User: The target is a peptidase A2 domain-containing protein from Candidatus Daviesbacteria, possibly just one domain of it: MNFPYTNLPGVPKDTKRPLVPVKFIHKNKNTLPILCLIDSGADYSYLAFDIAVFLGISLKNIKPQKSFGINGSSFICFPSKIDIELGGCKLSIPVHFSNQLSTAFPCILGQEDFFSKARIIFERYKWNLDIKIK

The starting binder is a nanobody: QVQLQESGGGLVQPGGSLTLSCAASGYTENIFVMGWFRQAPGKENEGVAAIRVYTGITTYADSVKGRFTISRDNAKDTVYLRMNSLKPEDTAIYYCASKLFFSTNGGGYDYWGQGTQVTVSS

Modelled complex:
Amino acid sequence: MNFPYTNLPGVPKDTKRPLVPVKFIHKNKNTLPILCLIDSGADYSYLAFDIAVFLGISLKNIKPQKSFGINGSSFICFPSKIDIELGGCKLSIPVHFSNQLSTAFPCILGQEDFFSKARIIFERYKWNLDIKIK
Amino acid sequence: QVQLQESGGGLVQPGGSLTLSCAASGYTENIFVMGWFRQAPGKENEGVAAIRVYTGITTYADSVKGRFTISRDNAKDTVYLRMNSLKPEDTAIYYCASKLFFSTNGGGYDYWGQGTQVTVSS
């Protein structure tokens, strides 16, 4: 599946990011597609708390964990699991919910376990991303 | 799809207070963030305050921290900007804006109000 890099309004001009539309699913409620950053530098996938609240996912009994950003700063996250649909493919992935994500990126797909379930080809020279779910 | 209506602008003396309101209507369930922006004469538009609708998490520009408070009425689709200790530098047109969860247009704000004038005269 091929996805173009996307310009972000409100960030530096001509700044494009590898964003893919992802539907999040919990029981009988779905989001419309949300643009998720494909981030090979992220250890985990991260979702805004707001998505959990929207879907009615309870985080009350989840033990919080500390995660670290690239600059060594830390933030609190809640490990969970979520069903997603990407390009017509359904899969269940572990996610870490956090209230410390930027509103520009309410979803980041990272190494454990999005990258482990996909072949991902970044063709930055032509602003394209090719994803094949395994 | 979403309409935004600001109110509460006006003329106020330095050190005074003013509260702006923004009523949202339409498909408000899709709103992720509501925010306030301002544009002073000859200046670029700048973010002032924002609130995440479902979590209540707030953010503020450094220039307004401790003086301005954004809040939301859970029973209404309305956000407020309470502005205390107003300075002449706060004079601007204030805009309400909303960002949807499900926008395919990237990370920017999707809907904007008409603006309300705030004037702090000294």
């Amino acid at each position: 599946m091929n996805f173009p890099y996307t310009n972000l309004p409100g960030v530096p001009k001509d700044t494009k990011r590898p964003l893919v539309p992802v539907k999040f699913i919990h029981k009988n409620k779905n989001t419309l597609p949300i643009l998720c950053l494909i981030d090979s530098g992220a250890d985990y996938s991260y979702l805004a708390f707001d998505i959990a609240v929207f879907l009615g996912i309870s985080l009350k009994n989840i033990k919080p964990q500390k995660s670290f950003g690239i600059n060594g700063s830390s933030f609190i996250c809640f490990p969970s699991k979520i069903d997603i649909e990407l390009g017509g493919c359904k899969l269940s992935i572990p996610v870490h919910f956090s209230n410390q994500l930027s509103t520009a990126f309410p979803c980041i797909l990272g190494q454990e376990d999005f990258f482990s379930k996909a072949r991902i080809i970044f063709e930055r020279y032509k602003w394209n991303l090719d994803i094949k779910i395994k | 799809q979403v309409q935004l209506q600001e109110s509460g602008g006006g003329l106020v003396q330095p050190g005074g207070s003013l509260t702006l309101s923004c009523a949202a209507s339409g498909y408000t369930e899709n709103i992720f963030v509501m925010g306030w922006f301002r544009q002073a004469p000859g200046k670029e538009n700048e973010g002032v305050a924002a609130i995440r609708v479902y979590t209540g998490i707030t953010t503020y520009a450094d220039s307004v921290k401790g003086r301005f408070t954004i809040s939301r009425d859970n029973a209404k689709d309305t956000v407020y900007l309470r502005m205390n200790s107003l300075k002449p530098e706060d004079t601007a047109i204030y805009y309400c804006a909303s960002k949807l969860f499900f926008s395919t247009n990237g990370g920017g704000y999707d809907y904007w109000g008409q603006g309300t004038q705030v004037t702090v005269s000294s």

Where does it sit?

Expert: Over the target's helical Phe49, Asp50, Ile51, Val53 and Phe54, and nearby strands and loops, including Asn99 and Thr103. All three CDRs make contact. Numbering is sequential along each chain, not an antibody scheme. Every structure and effect on binding here comes from computation, not experiment.

User: What does R52H do in the binder's CDR2?

Expert: It ranks far lower than the start. Arg52 forms a salt bridge with target Asp50, hydrogen-bonds to the backbone of target Asn99 and Leu101, and touches Thr103. The variant cannot be placed reliably, but shorter, mostly neutral histidine probably cannot span that network.

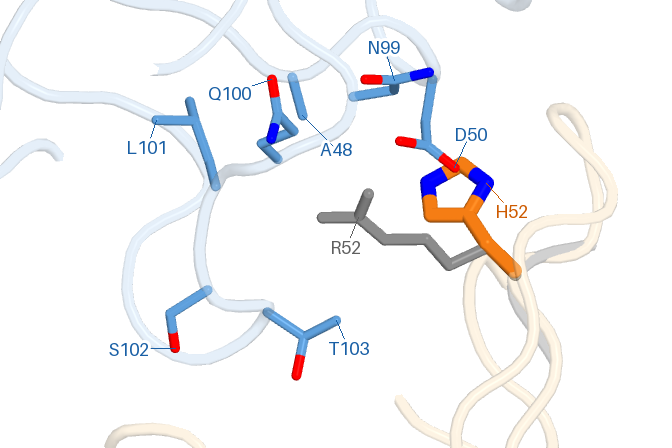
R52H overlaid on the earlier pose near target Asp50 and Asn99, with the old side chain gray, the new orange and target residues blue. In every panel, a dashed line is a polar contact in that particular model; only those that persist from model to model count as bonds in the text.

User: And G106R, in CDR3?

Expert: The ranking is essentially unchanged, so the starting design stays. Gly106 grazes target Asn7, Leu8, Pro9 and Leu35; arginine rests against Leu8 without evident benefit.

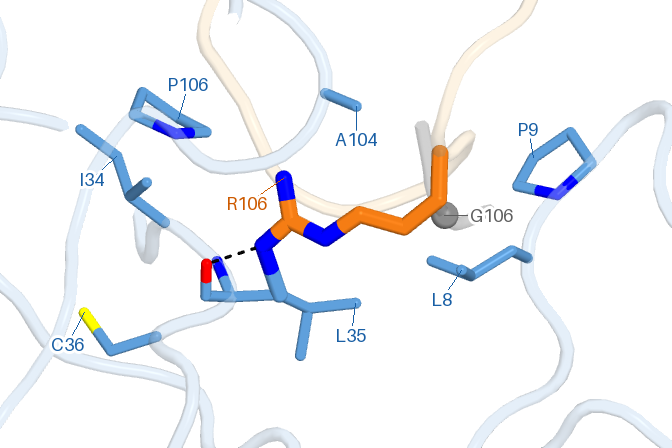
G106R beside target Leu8, Pro9 and Leu35.

User: What about Y54H/K99M?

Expert: The pair is computed to be strongly unfavorable. Binder Tyr54 covers target Asp50, Val53 and Phe54, while Lys99 donates a hydrogen bond to the target's Thr103 backbone, which methionine's side chain cannot do. No dependable pose emerges, and either substitution could be responsible.

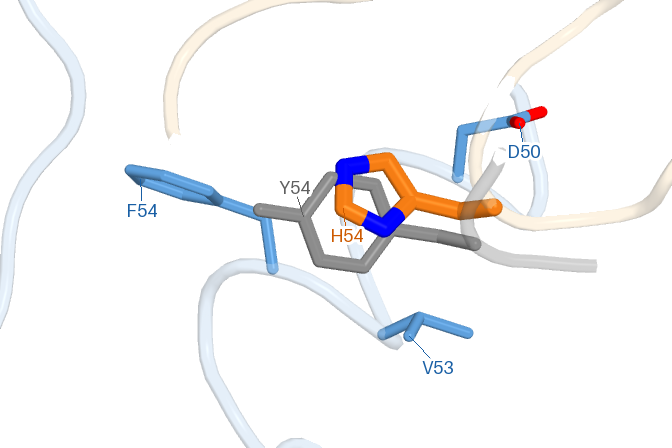
Y54H with target Asp50, Val53 and Phe54.

User: How does F32L fare, in CDR1?

Expert: It ranks lower. Binder Phe32 lies against target Asp50, Thr103 and Pro106. Leucine may fill that space less well, though this design's placement is uncertain.

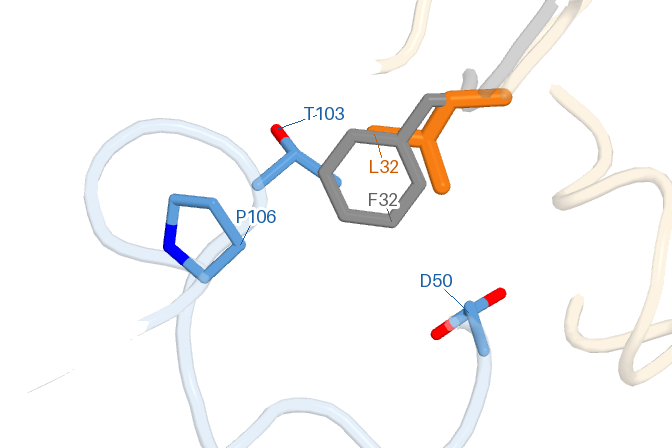
F32L among target Asp50, Thr103 and Pro106.

User: And I57F?

Expert: It is predicted to bind much more weakly. Binder Ile57 leans on target Asn99. A rigid ring may be too bulky there, but there is no trustworthy pose to confirm it.

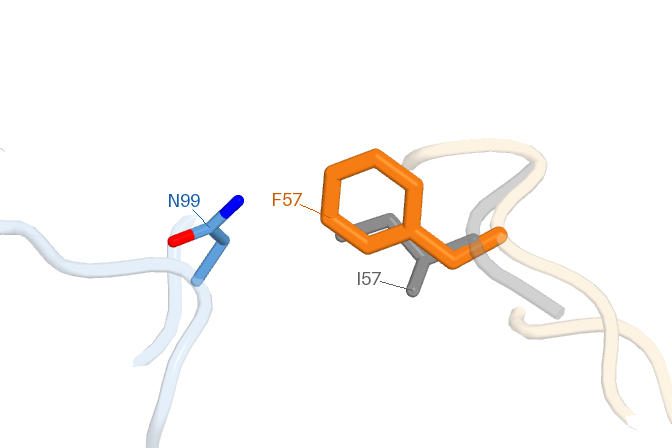
I57F next to target Asn99.

User: What happens with F102W/G106P?

Expert: It ranks higher and becomes the best design so far. Binder Trp102 keeps phenylalanine's contacts with target Thr31, Leu32, Ile34 and Phe54, and the new proline reaches target Leu19. A broader ring may cover that largely hydrophobic patch better, and proline may stiffen CDR3, but their contributions cannot be separated.

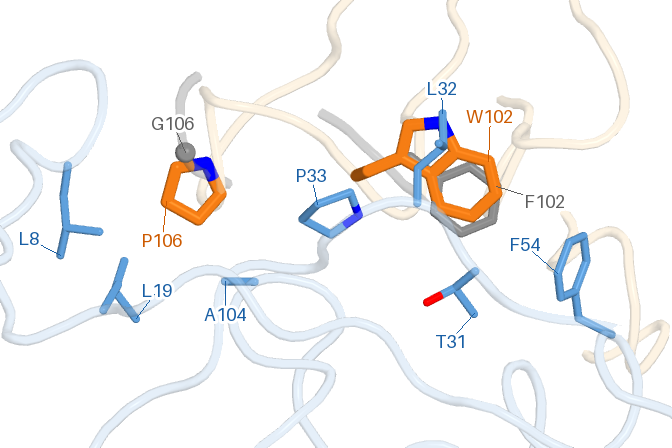
F102W/G106P with target Leu19, Thr31, Leu32 and Phe54.

User: Building on that, what does F101K do?

Expert: By the model, it makes binding far less likely. Binder Phe101 sits against target Asp50 and Ile51. Lysine yields no reliable pose despite the nearby acid, suggesting that this spot needs hydrophobic bulk more than positive charge.

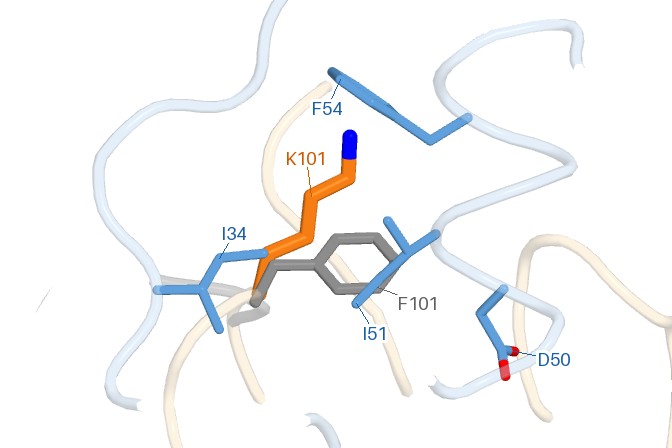
F101K overlaid on the earlier pose, with target Ile34, Asp50, Ile51 and Phe54.

User: And G107L?

Expert: The predicted effect is large and positive, so Leu107 is carried forward. Glycine only brushes target Pro9 and Ala104, whereas leucine settles against target Leu8, plausibly burying hydrophobic surface. Binder Lys99 also regains its hydrogen bond to the target's Thr103 backbone, while binder Pro106 leaves target Leu19.

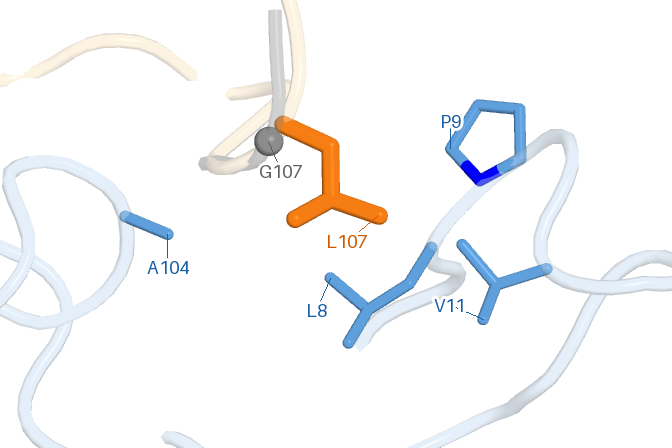
G107L near target Leu8, Pro9 and Ala104.

User: What about L107V?

Expert: It ranks lower than the best design so far. Valine loses the contact with target Leu8 and merely skims Pro9 and Ala104, much as glycine does. Reach seems to matter as well as hydrophobicity.

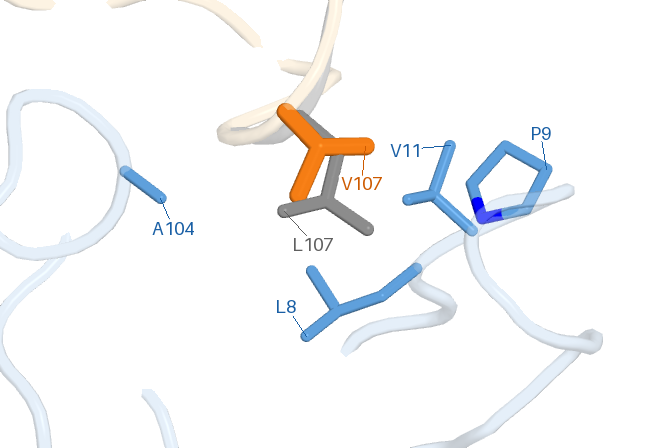
L107V near target Leu8, Pro9 and Ala104.

User: And L100P/N105V?

Expert: The predicted effect is about neutral, and neither substitution is kept. Binder position 100 makes no lasting target contact either way, and Val105 meets target Pro9 as asparagine does. The hydrogen bond from binder Lys99 disappears, so it may be dispensable, or its loss offset.

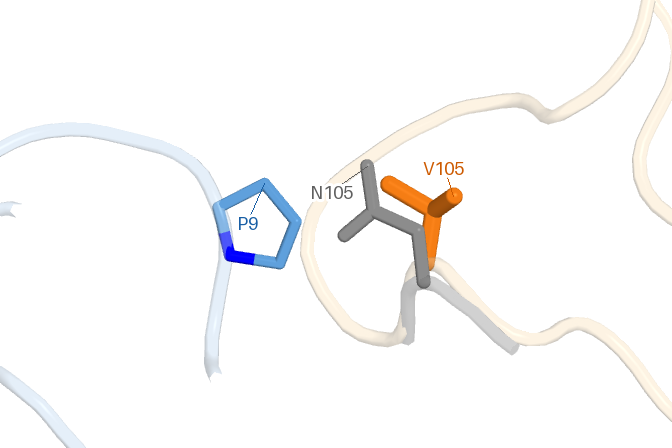
N105V beside target Pro9.

User: What does F32L do in the current background?

Expert: It is again predicted to bind more weakly. Leucine retains target Asp50 and Thr103 but misses target Pro106, consistent with underfilling. Binder Lys99 gains packing against Thr103, while Arg52 loses its hydrogen bond to the target's Asn99 backbone.

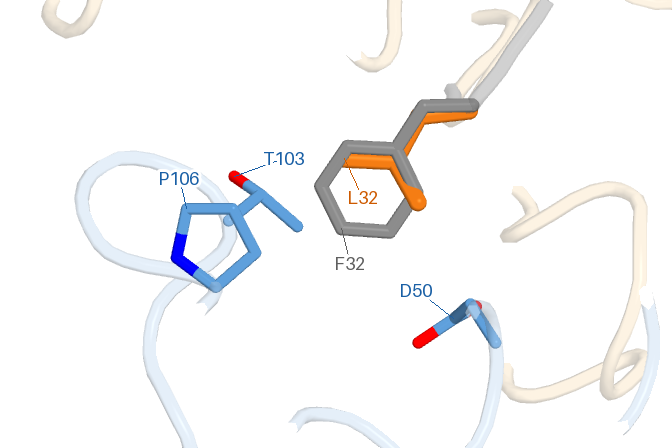
F32L with target Asp50, Thr103 and Pro106.

User: How about F32W/T55S?

Expert: That is computed to be unfavorable. Tryptophan keeps phenylalanine's contacts, adding target Ala48 and a hydrogen bond to Asp50. Serine still hydrogen-bonds to target Asp50 but lacks threonine's packing against it and Phe49. Binder Arg52 loses its salt bridge and its contact with target Thr103. These losses may outweigh the gains, though neither substitution is isolated.

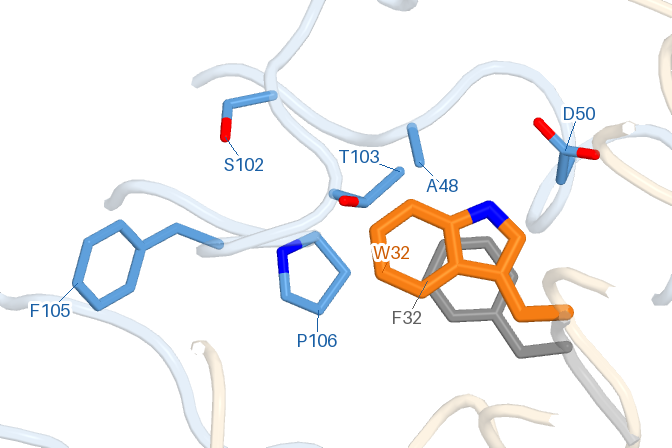
F32W among target Ala48, Asp50, Thr103 and Pro106.

User: And N105S/P106G?

Expert: It ranks much lower. In the best design so far, binder Asn105 contacts target Pro9, and binder Pro106 nestles against target Leu8, Leu35 and Ala104. Both smaller replacements make only glancing contact, and glycine may also loosen the loop.

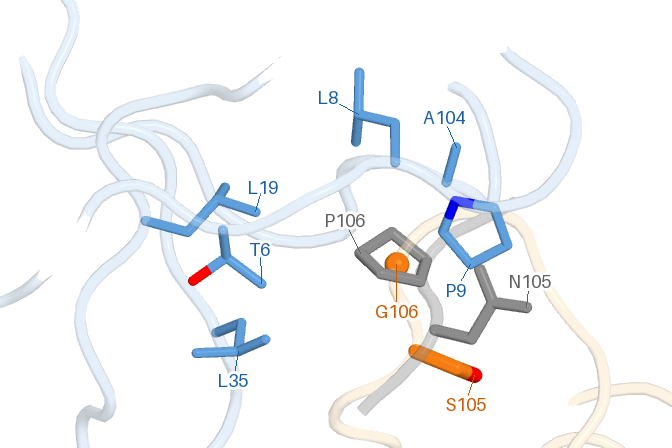
N105S/P106G with target Leu8, Pro9, Leu35 and Ala104.

User: What does F32V/I57N give?

Expert: A design much less likely to bind, by the model, with no settled pose. Valine removes the ring facing target Asp50, Thr103 and Pro106, and asparagine replaces the hydrocarbon against target Asn99. Lost packing at either position could explain it.

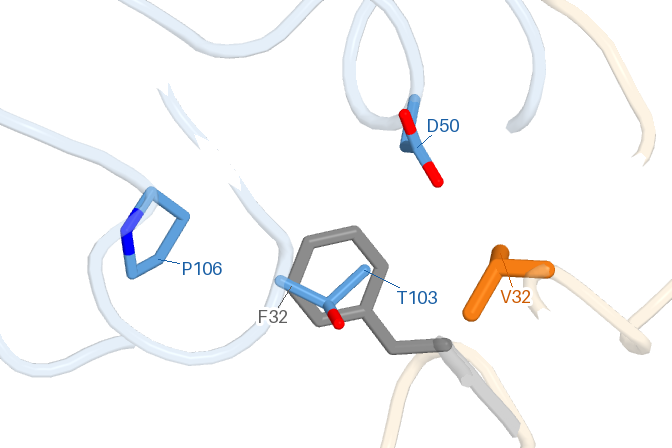
F32V facing target Asp50, Thr103 and Pro106.

User: And Y54F/N105Q?

Expert: The predicted effect is strongly negative. Phenylalanine keeps tyrosine's contacts with target Asp50, Val53 and Phe54, while glutamine loses hold of target Pro9. That loss or the missing hydroxyl may matter, but the contacts do not readily explain so large a drop.

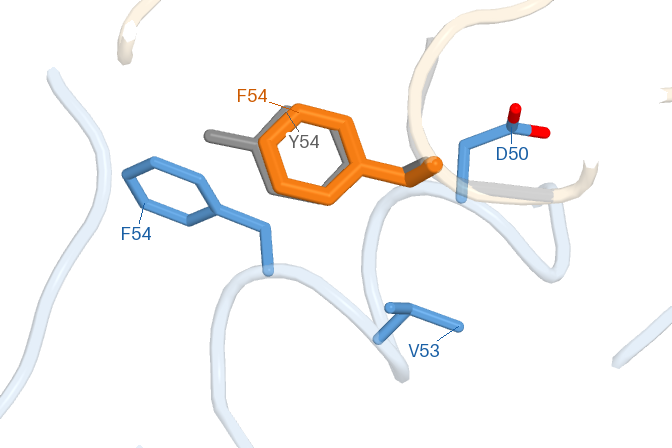
Y54F against target Asp50, Val53 and Phe54.

User: What about T55H?

Expert: It is computed to be highly unfavorable. Histidine still touches target Phe49 and Asp50 and adds Asn99, but threonine's hydrogen bond to Asp50 is gone. A compact hydroxyl-bearing side chain probably suits that carboxylate better.

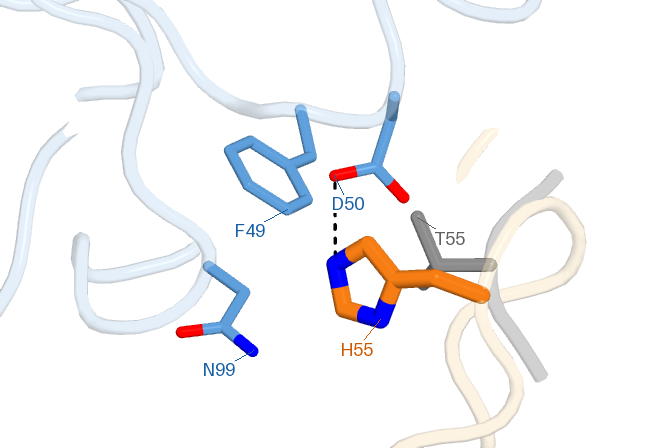
T55H with target Phe49, Asp50 and Asn99.

User: And W102L/N105P?

Expert: Binding is predicted to be far weaker, and the pose is unresolved. Leucine offers less surface than tryptophan to target Thr31, Leu32, Ile34 and Phe54, while proline could bend CDR3 away from target Pro9. Either might be the cause.

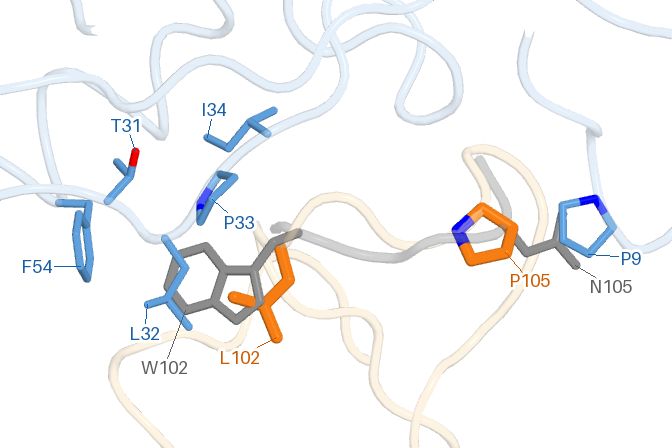
W102L/N105P near target Pro9, Thr31, Leu32, Ile34 and Phe54.

User: What does N30G do?

Expert: It ranks higher and is kept. Neither asparagine nor glycine at binder position 30 holds a stable target contact, so contacts do not explain the gain. Glycine might let CDR1 adopt a more comfortable backbone shape.

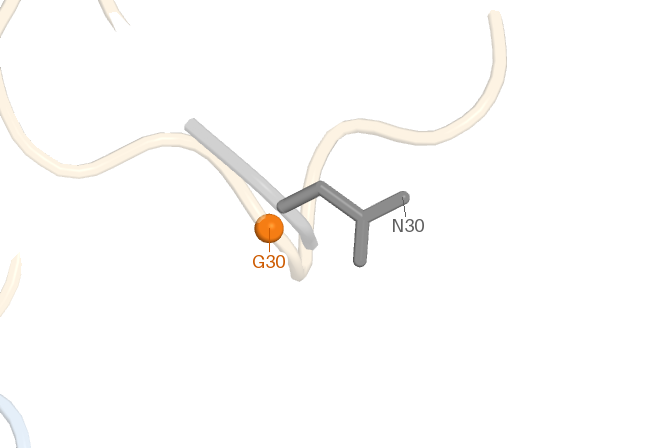
N30G, with no target residue close enough to draw.

User: Which design is best overall?

Expert: The one carrying N30G/F102W/G106P/G107L, which ranks far above the start and has a confidently predicted interface: QVQLQESGGGLVQPGGSLTLSCAASGYTEGIFVMGWFRQAPGKENEGVAAIRVYTGITTYADSVKGRFTISRDNAKDTVYLRMNSLKPEDTAIYYCASKLFWSTNPLGYDYWGQGTQVTVSS

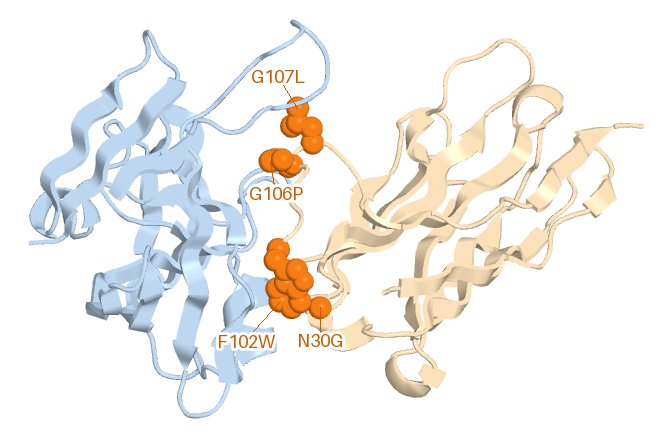
The whole final complex, target pale blue and binder pale orange, with side chains that differ from the start as orange spheres.

User: So what does this target want from a binder?

Expert: The predictions favor polar partners for target Asp50, surrounded by aromatic packing. On the binder, Arg52 supplies the salt bridge and Thr55 a hydrogen bond, while Phe32, Tyr54, Phe101 and Trp102 cover the helix and its surroundings. Binder Ile57 provides aliphatic contact with target Asn99.

Around target Leu8, they favor hydrophobic CDR3 residues: a leucine at 107 long enough to reach it and, with less direct evidence, proline at 106. Binder position 105 appears to accept asparagine or valine against target Pro9, and glycine is preferred to asparagine at 30.

They argue against histidine at binder positions 52 or 55, lysine at 101, phenylalanine at 57, and smaller side chains at 32 or 107. Extra contacts do not appear to pay when they cost the existing salt bridge or hydrogen bond to target Asp50.